# Sequence Variants of a Minibinder against an ArsR-Type Transcription Regulator Domain

The target was an HTH arsR-type domain-containing protein from a member of the Mycoplasmatota. Proteins of the ArsR family are typically DNA-binding repressors, many of which respond to metal ions. The binder was a helical minibinder of 85 residues.

Target sequence: MNQDKAMMFKALSDENRLTILELLIQGETCGCTLIDKLPISQPTMTYHLNYLANAGLITSCKEGIWKKHHVDKAKIDELIDFLTALKTSEGTCRHD

Starting design: SDKEDAEDELEDVLMEMMAIAKKDPDFAEFYKALKAAAKIEDVKEAIKLAKILSKMVKSDPKLEKAFGKKVDKFLKLLKFIEKNS

In silico complex, binder last:
């Protein structure tokens, strides 16, 4: 069933969320440092972080008084495996 | 928990102030102080910086109009978090 993959692809289909993911892997793991790098409001940042978390693409934990966010690499691997299967699997098409 | 809710609200208030301050060059010095606050993980050190933010706001009518209530809330939340840690 591809419901989880569809949610992850929907989450990836946004310029701000793609940029957030790139910043997270570069070490900008806190919402406050993310807001420094993006021209968006606090409610919009919170919305995007929650969207990514609900789709399973990020996980979050408290470190001191701040929440830190990390890309869920296992979920990324699931998407890579799916896309790889689409590329390497071929059906046959017959014309008479 | 009340402490986790206060920590989430603290982060939201700081992000809100940063997003507003970033847009106006008149707020550049205040924005620099907000960025410093974002890097402080210890609640007691964050309170010290928040008191500095409060003094900055009270000394500048434009800052007080934009950030006065938000800085008061930020400091109140930090004190709550400290008492419940």
């Amino acid at each position: 069933m591809n419901q989880d993959k569809a949610m992850m692809f929907k989450a990836l289909s946004d310029e701000n969320r793609l940029t957030i993911l790139e910043l997270l892997i570069q070490g900008e793991t806190c919402g406050c440092t993310l807001i420094d790098k993006l021209p968006i409001s606090q409610p919009t940042m919170t919305y995007h972080l929650n969207y990514l978390a609900n789709a399973g693409l990020i996980t979050s934990c408290k470190e001191g008084i701040w929440k830190k966010h990390h890309v869920d690499k296992a979920k990324i691997d699931e998407l890579i495996d799916f896309l790889t299967a689409l590329k390497t699997s071929e059906g046959t098409c017959r014309h008479d | 928990s009340d402490k986790e809710d206060a920590e989430d609200e603290l982060e939201d208030v700081l992000m809100e102030m940063m997003a507003i301050a970033k847009k106006d060059p008149d707020f550049a010095e205040f924005y620099k102080a907000l960025k410093a606050a974002a890097k402080i993980e210890d609640v007691k050190e964050a309170i010290k910086l928040a008191k500095i933010l409060s003094k900055m706001v009270k000394s500048d009518p434009k800052l007080e109009k934009a950030f006065g209530k938000k800085v008061d809330k930020f400091l109140k939340l930090l004190k709550f978090i400290e008492k419940n840690s």

The site combined two kinds of surface. One was helical and mostly nonpolar, with C32 and I35 beside the polar or charged residues D36 and Q42. The other was a strand and its adjoining loop, where W66 and I65 offered nonpolar surface among the charges of K62, E63, K67 and K68. The starting design covered both largely with its first helix, supported by residues from the rest of the chain.

No experiment measured binding here: the structures, and every effect described below, were computed by a structure prediction model. Each variant was built on the parent, meaning the best design up to that point, and replaced it only if the calculation favored the variant.

## 1. E11F

E11 sat on the first helix of the binder, where it packed against target W66 and its side chain hydrogen-bonded to the backbone of target K67. The edit put a phenylalanine there, exchanging a charged side chain for an aromatic one.

The variant was expected to be a weaker binder, and the parent was retained. F11 packed against G31, C32 and W66 of the target, so nonpolar contact increased. Phenylalanine has no side-chain polar group, however, and the lost hydrogen bond to K67 probably outweighed that gain.

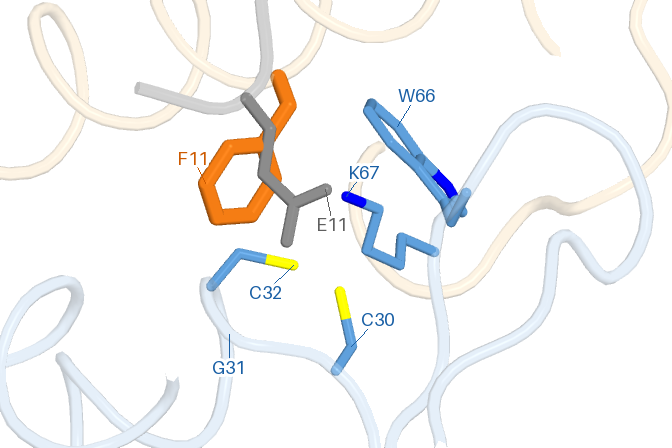
Close-up of E11F with the old side chain in gray, the new one in orange and target residues C30, G31, C32, W66 and K67 in blue. In every panel, a dashed line is a polar contact in that particular model; some don't hold up in repeat predictions, and the text doesn't count them.

## 2. E11Y + M15H + A37W

Three edits were made together. E11 had the contacts with W66 and K67 already described. M15, one helical turn further on, packed against G31, C32, I35 and Q42 of the target. A37, on the second helix, lay only at the margin of W66. The edits brought in a tyrosine, a histidine and a tryptophan.

The calculation strongly disfavored the combination, and the parent stood. The model did not settle on a dependable placement, so no new contacts could be read. Replacing the flexible, nonpolar M15 with a more polar ring may have contributed, but the three effects cannot be separated.

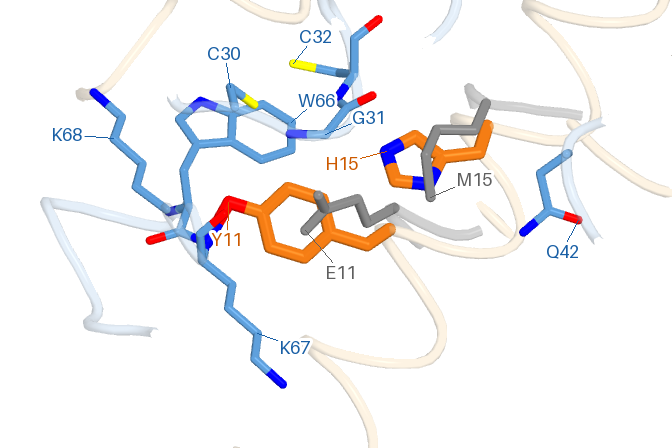
Close-up of E11Y and M15H with target residues C30, G31, C32, Q42, W66, K67 and K68.

## 3. E16Q

E16, also on the first helix, packed against target Q42 without a hydrogen bond to it. The edit exchanged the carboxylate for an amide of nearly the same size, removing the negative charge.

Predicted affinity was essentially unchanged, and the parent was kept. Q16 still packed against Q42 and now hydrogen-bonded to it as well. The added bond brought no predicted gain, which suggests that charge at this position mattered little.

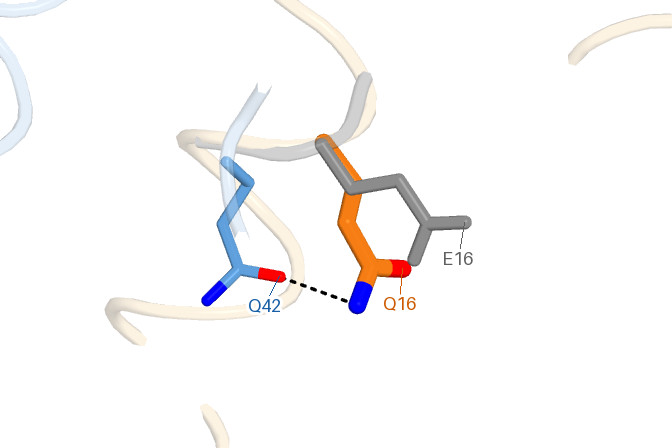
Close-up of E16Q with target residue Q42.

## 4. E41L

E41 lay in the loop between the second and third helices. It formed a salt bridge with target K68 but also sat close to target E63, which carries the same negative charge. The edit replaced it with leucine, which is nonpolar and uncharged.

This edit was expected to enhance affinity, and the variant became the new parent. L41 packed against E63, and its backbone hydrogen-bonded to that of I65. Elsewhere, A38 gained contact with C32 while L10 lost its packing on I65. Relief of the repulsion from E63 probably more than repaid the lost salt bridge.

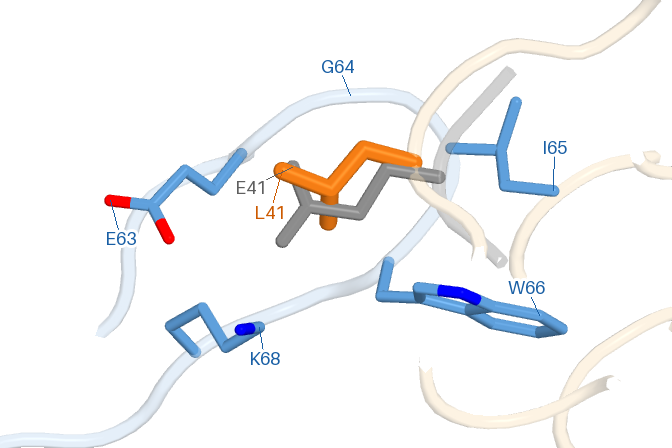
Close-up of E41L with target residues E63, G64, I65, W66 and K68.

## 5. L14F

In the parent, now carrying L41, L14 sat on the first helix and packed against C32 and W66 of the target. The edit replaced this leucine with phenylalanine, which is larger and aromatic.

A predicted gain followed, and F14 was carried forward. It touched the same two target residues. Around it, L10 shifted its packing from W66 to I65, M15 and M18 lost contact with C32, and both M18 and Y31 packed against D36. A plausible reason is that an aromatic ring offered broader nonpolar surface to W66 and C32.

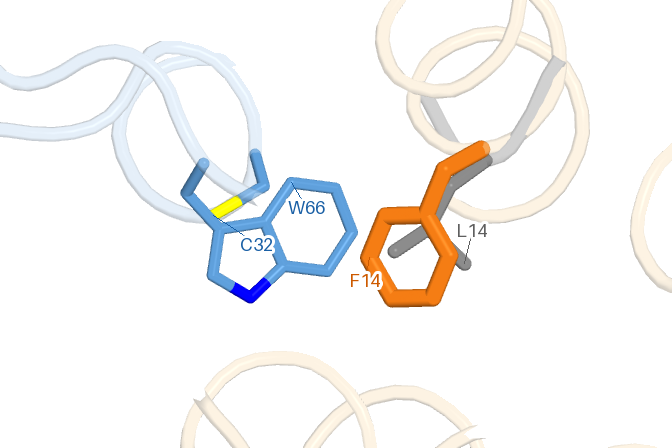
Close-up of L14F with target residues C32 and W66.

## 6. E11Q

The parent now held both L41 and F14. E11 still packed against W66 and hydrogen-bonded to the backbone of K67. Here it was changed to glutamine, which is similar in size and polar but uncharged.

The calculation separated the two designs hardly at all, so the parent remained. Q11 kept the hydrogen bond to K67 and packed against both W66 and K67. M15 gained contact with M45, while D12 lost a hydrogen bond to T46 and A38 its packing on C32. The negative charge of E11 therefore seemed dispensable so long as a polar side chain of similar size remained.

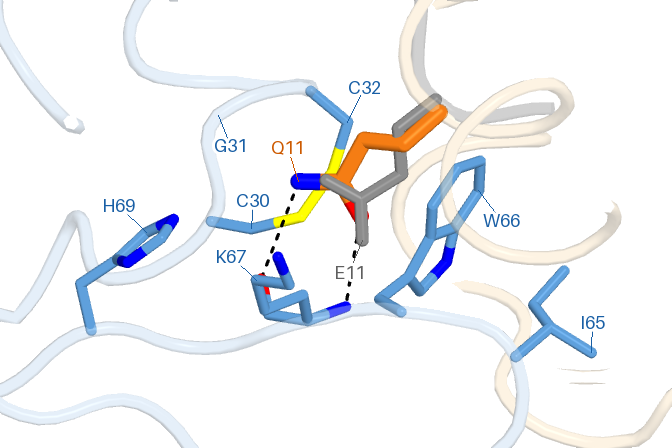
Close-up of E11Q with target residues C30, G31, C32, I65, W66, K67 and H69.

## 7. E16H + A38I + D42W

This variant combined three edits. E16 packed against Q42. A38, at the end of the second helix, packed against C32 and hydrogen-bonded to W66 through its own backbone. D42, in the following loop, lay at the edge of I65. They became histidine, isoleucine and tryptophan.

A large predicted loss resulted, and the parent was unchanged. No reliable arrangement at the interface emerged, leaving the new contacts unknown. The added bulk at positions 38 and 42 may have been hard to accommodate, though no single edit can be held responsible.

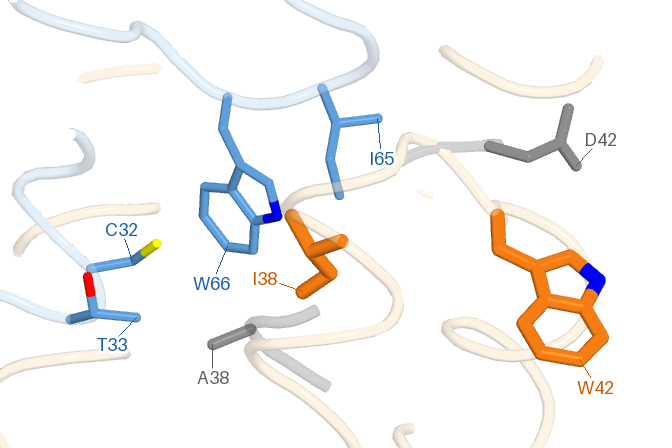
Close-up of A38I and D42W, with the variant laid onto the earlier design's pose and target residues C32, T33, I65 and W66 shown.

## 8. E11W

E11, with its packing on W66 and its hydrogen bond to the backbone of K67, was replaced by tryptophan. This is the largest natural side chain, mostly nonpolar but still able to form a hydrogen bond.

The variant was expected to be a much weaker binder, and E11 was retained. W11 packed against W66 and K67 and hydrogen-bonded to the backbone of I65 instead of K67, while L78 lost its contact with I65. These contacts alone do not account for so large a loss; the bulk of the side chain may have been poorly tolerated.

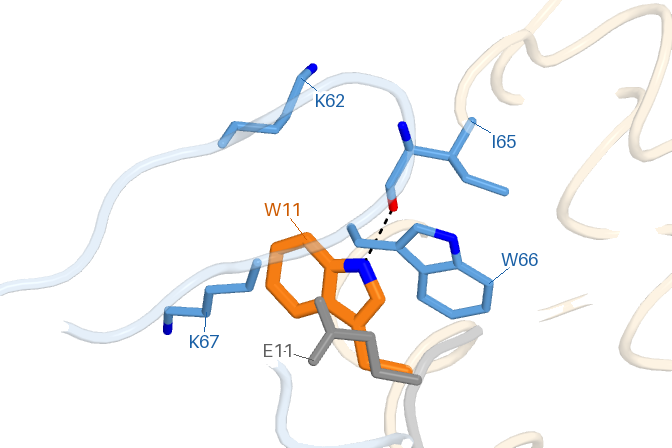
Close-up of E11W with target residues K62, I65, W66 and K67.

## 9. A38M

A38 packed its small side chain against C32, while its backbone hydrogen-bonded to W66. The edit to methionine lengthened the side chain and left the backbone group in place.

Predicted affinity decreased, and the parent was kept. M38 reached both C32 and T33, and the backbone hydrogen bond survived. M15 also gained contact with M45, but E11 lost its packing on W66 and Y31 its packing on D36. The longer side chain probably gained local contact at the expense of its neighbors.

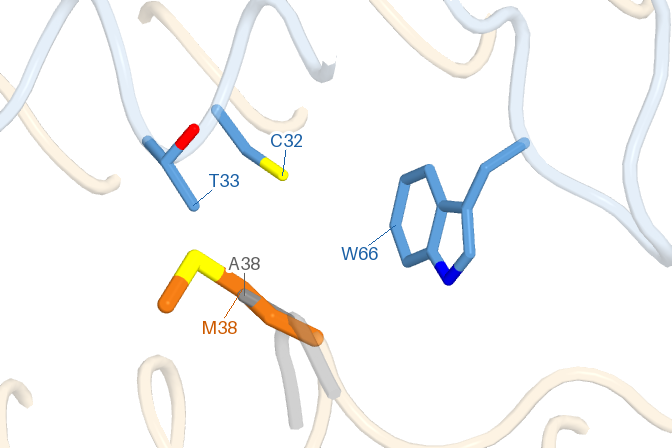
Close-up of A38M with target residues C32, T33 and W66.

## 10. M18A

M18, on the first helix, packed against I35 and D36 of the target. The edit shortened it to alanine, removing most of the side chain.

The calculation strongly disfavored this edit, and M18 stayed. No trustworthy pose was obtained, so the contacts of A18 could not be described. Alanine is probably too small to replace the nonpolar surface that methionine offered to I35.

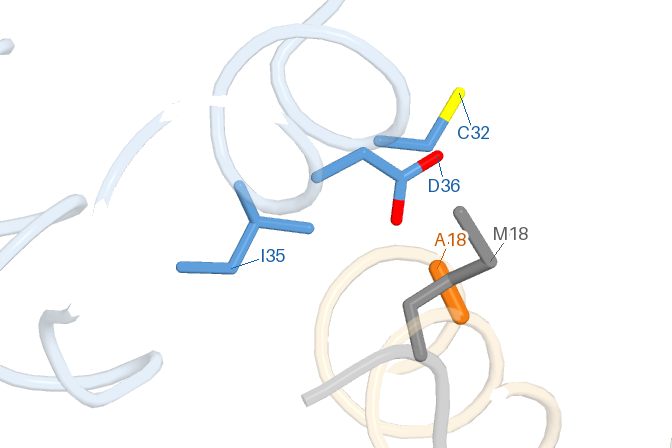
Close-up of M18A with target residues C32, I35 and D36.

## 11. F74K

F74, on the fourth helix, packed against target W66. The edit substituted lysine, exchanging an aromatic ring for a flexible, positively charged chain.

A large drop in affinity was predicted, and the parent was retained. K74 had no lasting contact with the target. L10 lost its packing on I65, and hydrogen bonds from D12 to T46 and from K22 to the backbone of I35 disappeared, although M15 gained M45 and A19 gained I35. Loss of the nonpolar partner for W66 is the likeliest reason.

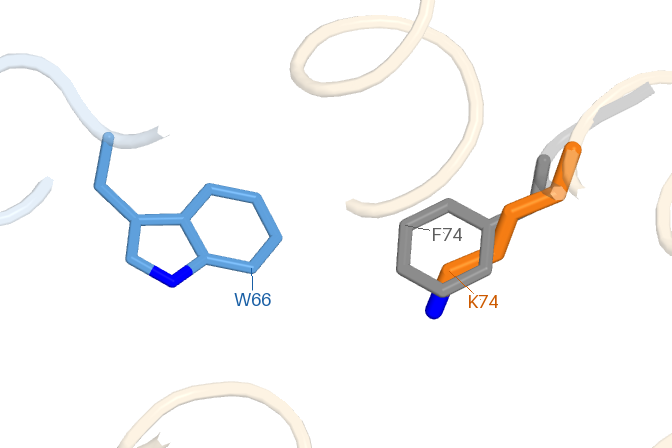
Close-up of F74K with target residue W66.

## 12. E16L

E16 packed against target Q42. This edit made it leucine, removing both the charge and the capacity for side-chain hydrogen bonding.

The variant was expected to be a far weaker binder, and E16 remained. The model gave no dependable placement from which to read new contacts. A nonpolar side chain was probably a poor match for the polar Q42, in keeping with the neutral result for glutamine at this position.

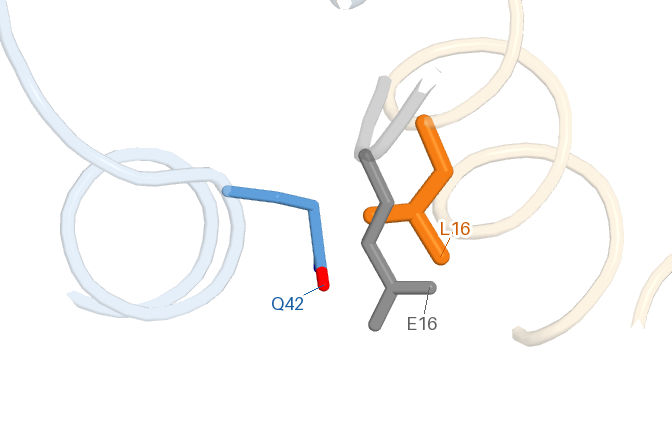
Close-up of E16L with target residue Q42.

## 13. F14W

F14 packed against C32 and W66. The edit enlarged it to tryptophan, keeping the aromatic character but adding a second ring.

The predicted loss was large, and F14 was kept. W14 touched the same two target residues, and M15 even gained contact with M45, so the contacts do not explain the result. One possibility is that the space which accepted phenylalanine was too small for tryptophan.

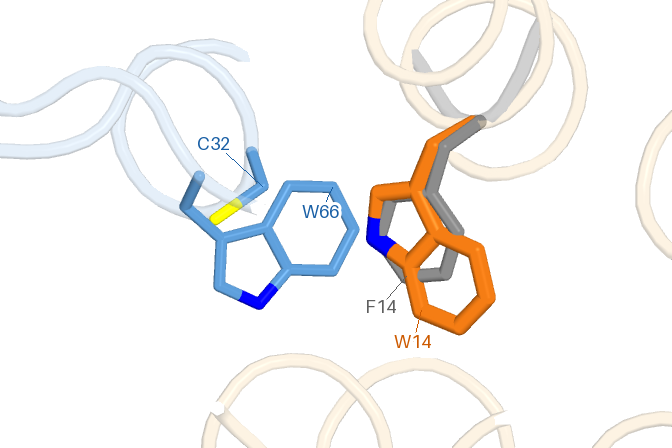
Close-up of F14W with target residues C32 and W66.

## 14. D42N

D42, in the loop after the second helix, lay at the fringe of target I65. The edit to asparagine removed its negative charge with little change in size.

The calculation showed no meaningful difference, and the parent stood. N42 made no lasting contact with the target. With so little interaction to begin with, the charge at this position probably had little to act upon.

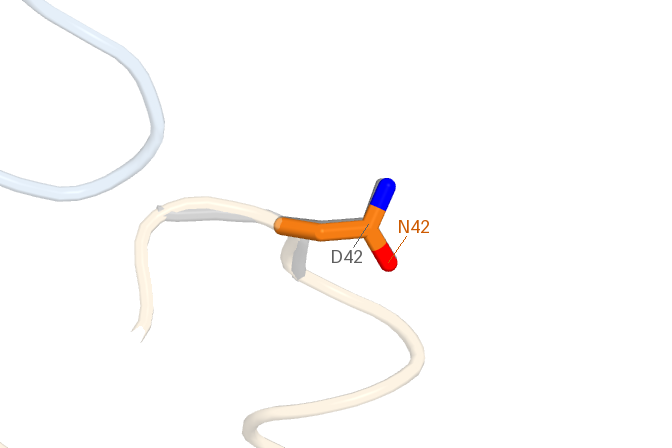
Close-up of D42N, where no target residue is close enough to be drawn.

## 15. E7V

E7, near the start of the first helix, packed against target K62 and formed a salt bridge with it. The edit to valine gave up the charge for a smaller, nonpolar side chain.

Predicted affinity stayed level, and the parent was retained. V7 packed against K62 and K67. L10 gained contact with W66, while E11 exchanged its packing on W66 for contact with G31 and a hydrogen bond to H69. The new packing may have offset the lost salt bridge.

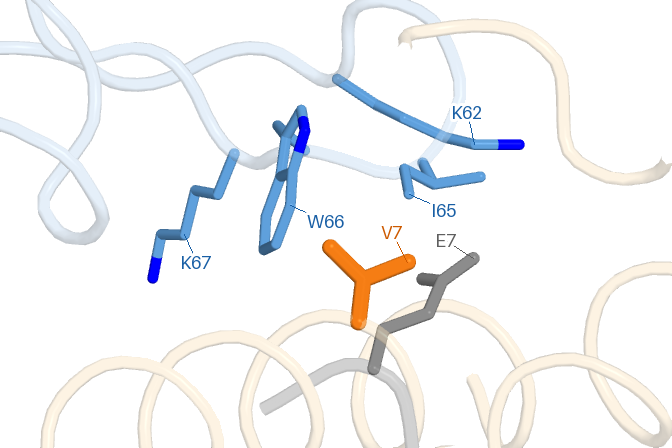
Close-up of E7V with target residues K62, I65, W66 and K67.

## 16. Y31H + K79Y + K83A

Y31, on the second helix, packed against target D36 and hydrogen-bonded to it. K79 and K83, on the fourth helix, had no lasting contact with the target. The edits introduced histidine, tyrosine and alanine respectively.

The combination was favored by the calculation and became the new parent. H31 kept the hydrogen bond to D36 but not the packing, and neither Y79 nor A83 touched the target. D12, A38 and L78 also lost contacts, with T46, C32 and I65 respectively. The listed contacts therefore do not explain the predicted gain, and no one edit can be credited.

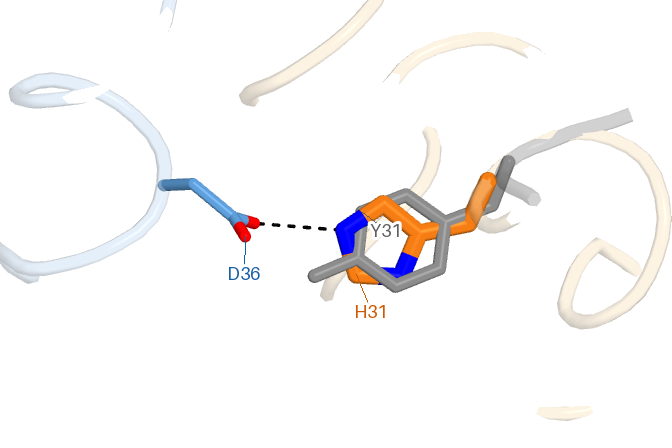
Close-up of Y31H with target residue D36.

## The resulting design

The best design overall was this last parent, carrying E41L, L14F, Y31H, K79Y and K83A. It was expected to be a far stronger binder than the starting design, and its interface was predicted with confidence.

Final design: SDKEDAEDELEDVFMEMMAIAKKDPDFAEFHKALKAAAKILDVKEAIKLAKILSKMVKSDPKLEKAFGKKVDKFLKLLYFIEANS

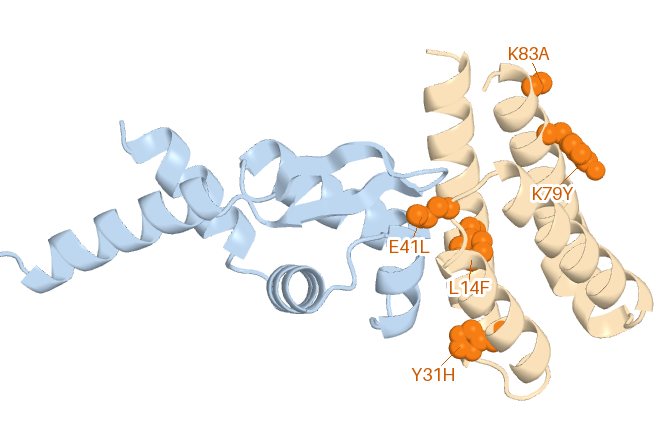
The whole final complex, with the target in pale blue, the binder in pale orange and the side chains that differ from the start as orange spheres.

## What this target favors in a binder

The predictions favored a first helix with nonpolar side chains facing C32, I35 and W66. Position 14 favored phenylalanine over leucine, yet tryptophan was strongly disfavored. Position 18 needed more than alanine, and methionine served there. On the fourth helix, F74 supplied nonpolar contact to W66 that lysine could not replace.

Polar positions lay among these. Position 11 accepted glutamate or glutamine beside W66 and K67, whereas phenylalanine and tryptophan were disfavored; tyrosine was tested only within a disfavored combination. Position 16, facing Q42, accepted glutamate or glutamine but not leucine, and histidine there was never tested alone.

Around the strand, a nonpolar residue at position 41 was favored over a negative charge near E63. Position 38 was best left as alanine: methionine was disfavored even with the backbone hydrogen bond to W66 intact. The salt bridge from E7 to K62 appeared replaceable by nonpolar packing, and the charge of D42 unimportant. Histidine at position 31 could keep the hydrogen bond to D36, but its own contribution remains unresolved.

For this target, then, the predictions favor nonpolar side chains of fitting size against C32, I35 and W66, and polar ones beside Q42 and the K67 backbone. They advise against negative charge near E63, and against assuming that a larger side chain, or a longer list of contacts, will raise the predicted affinity.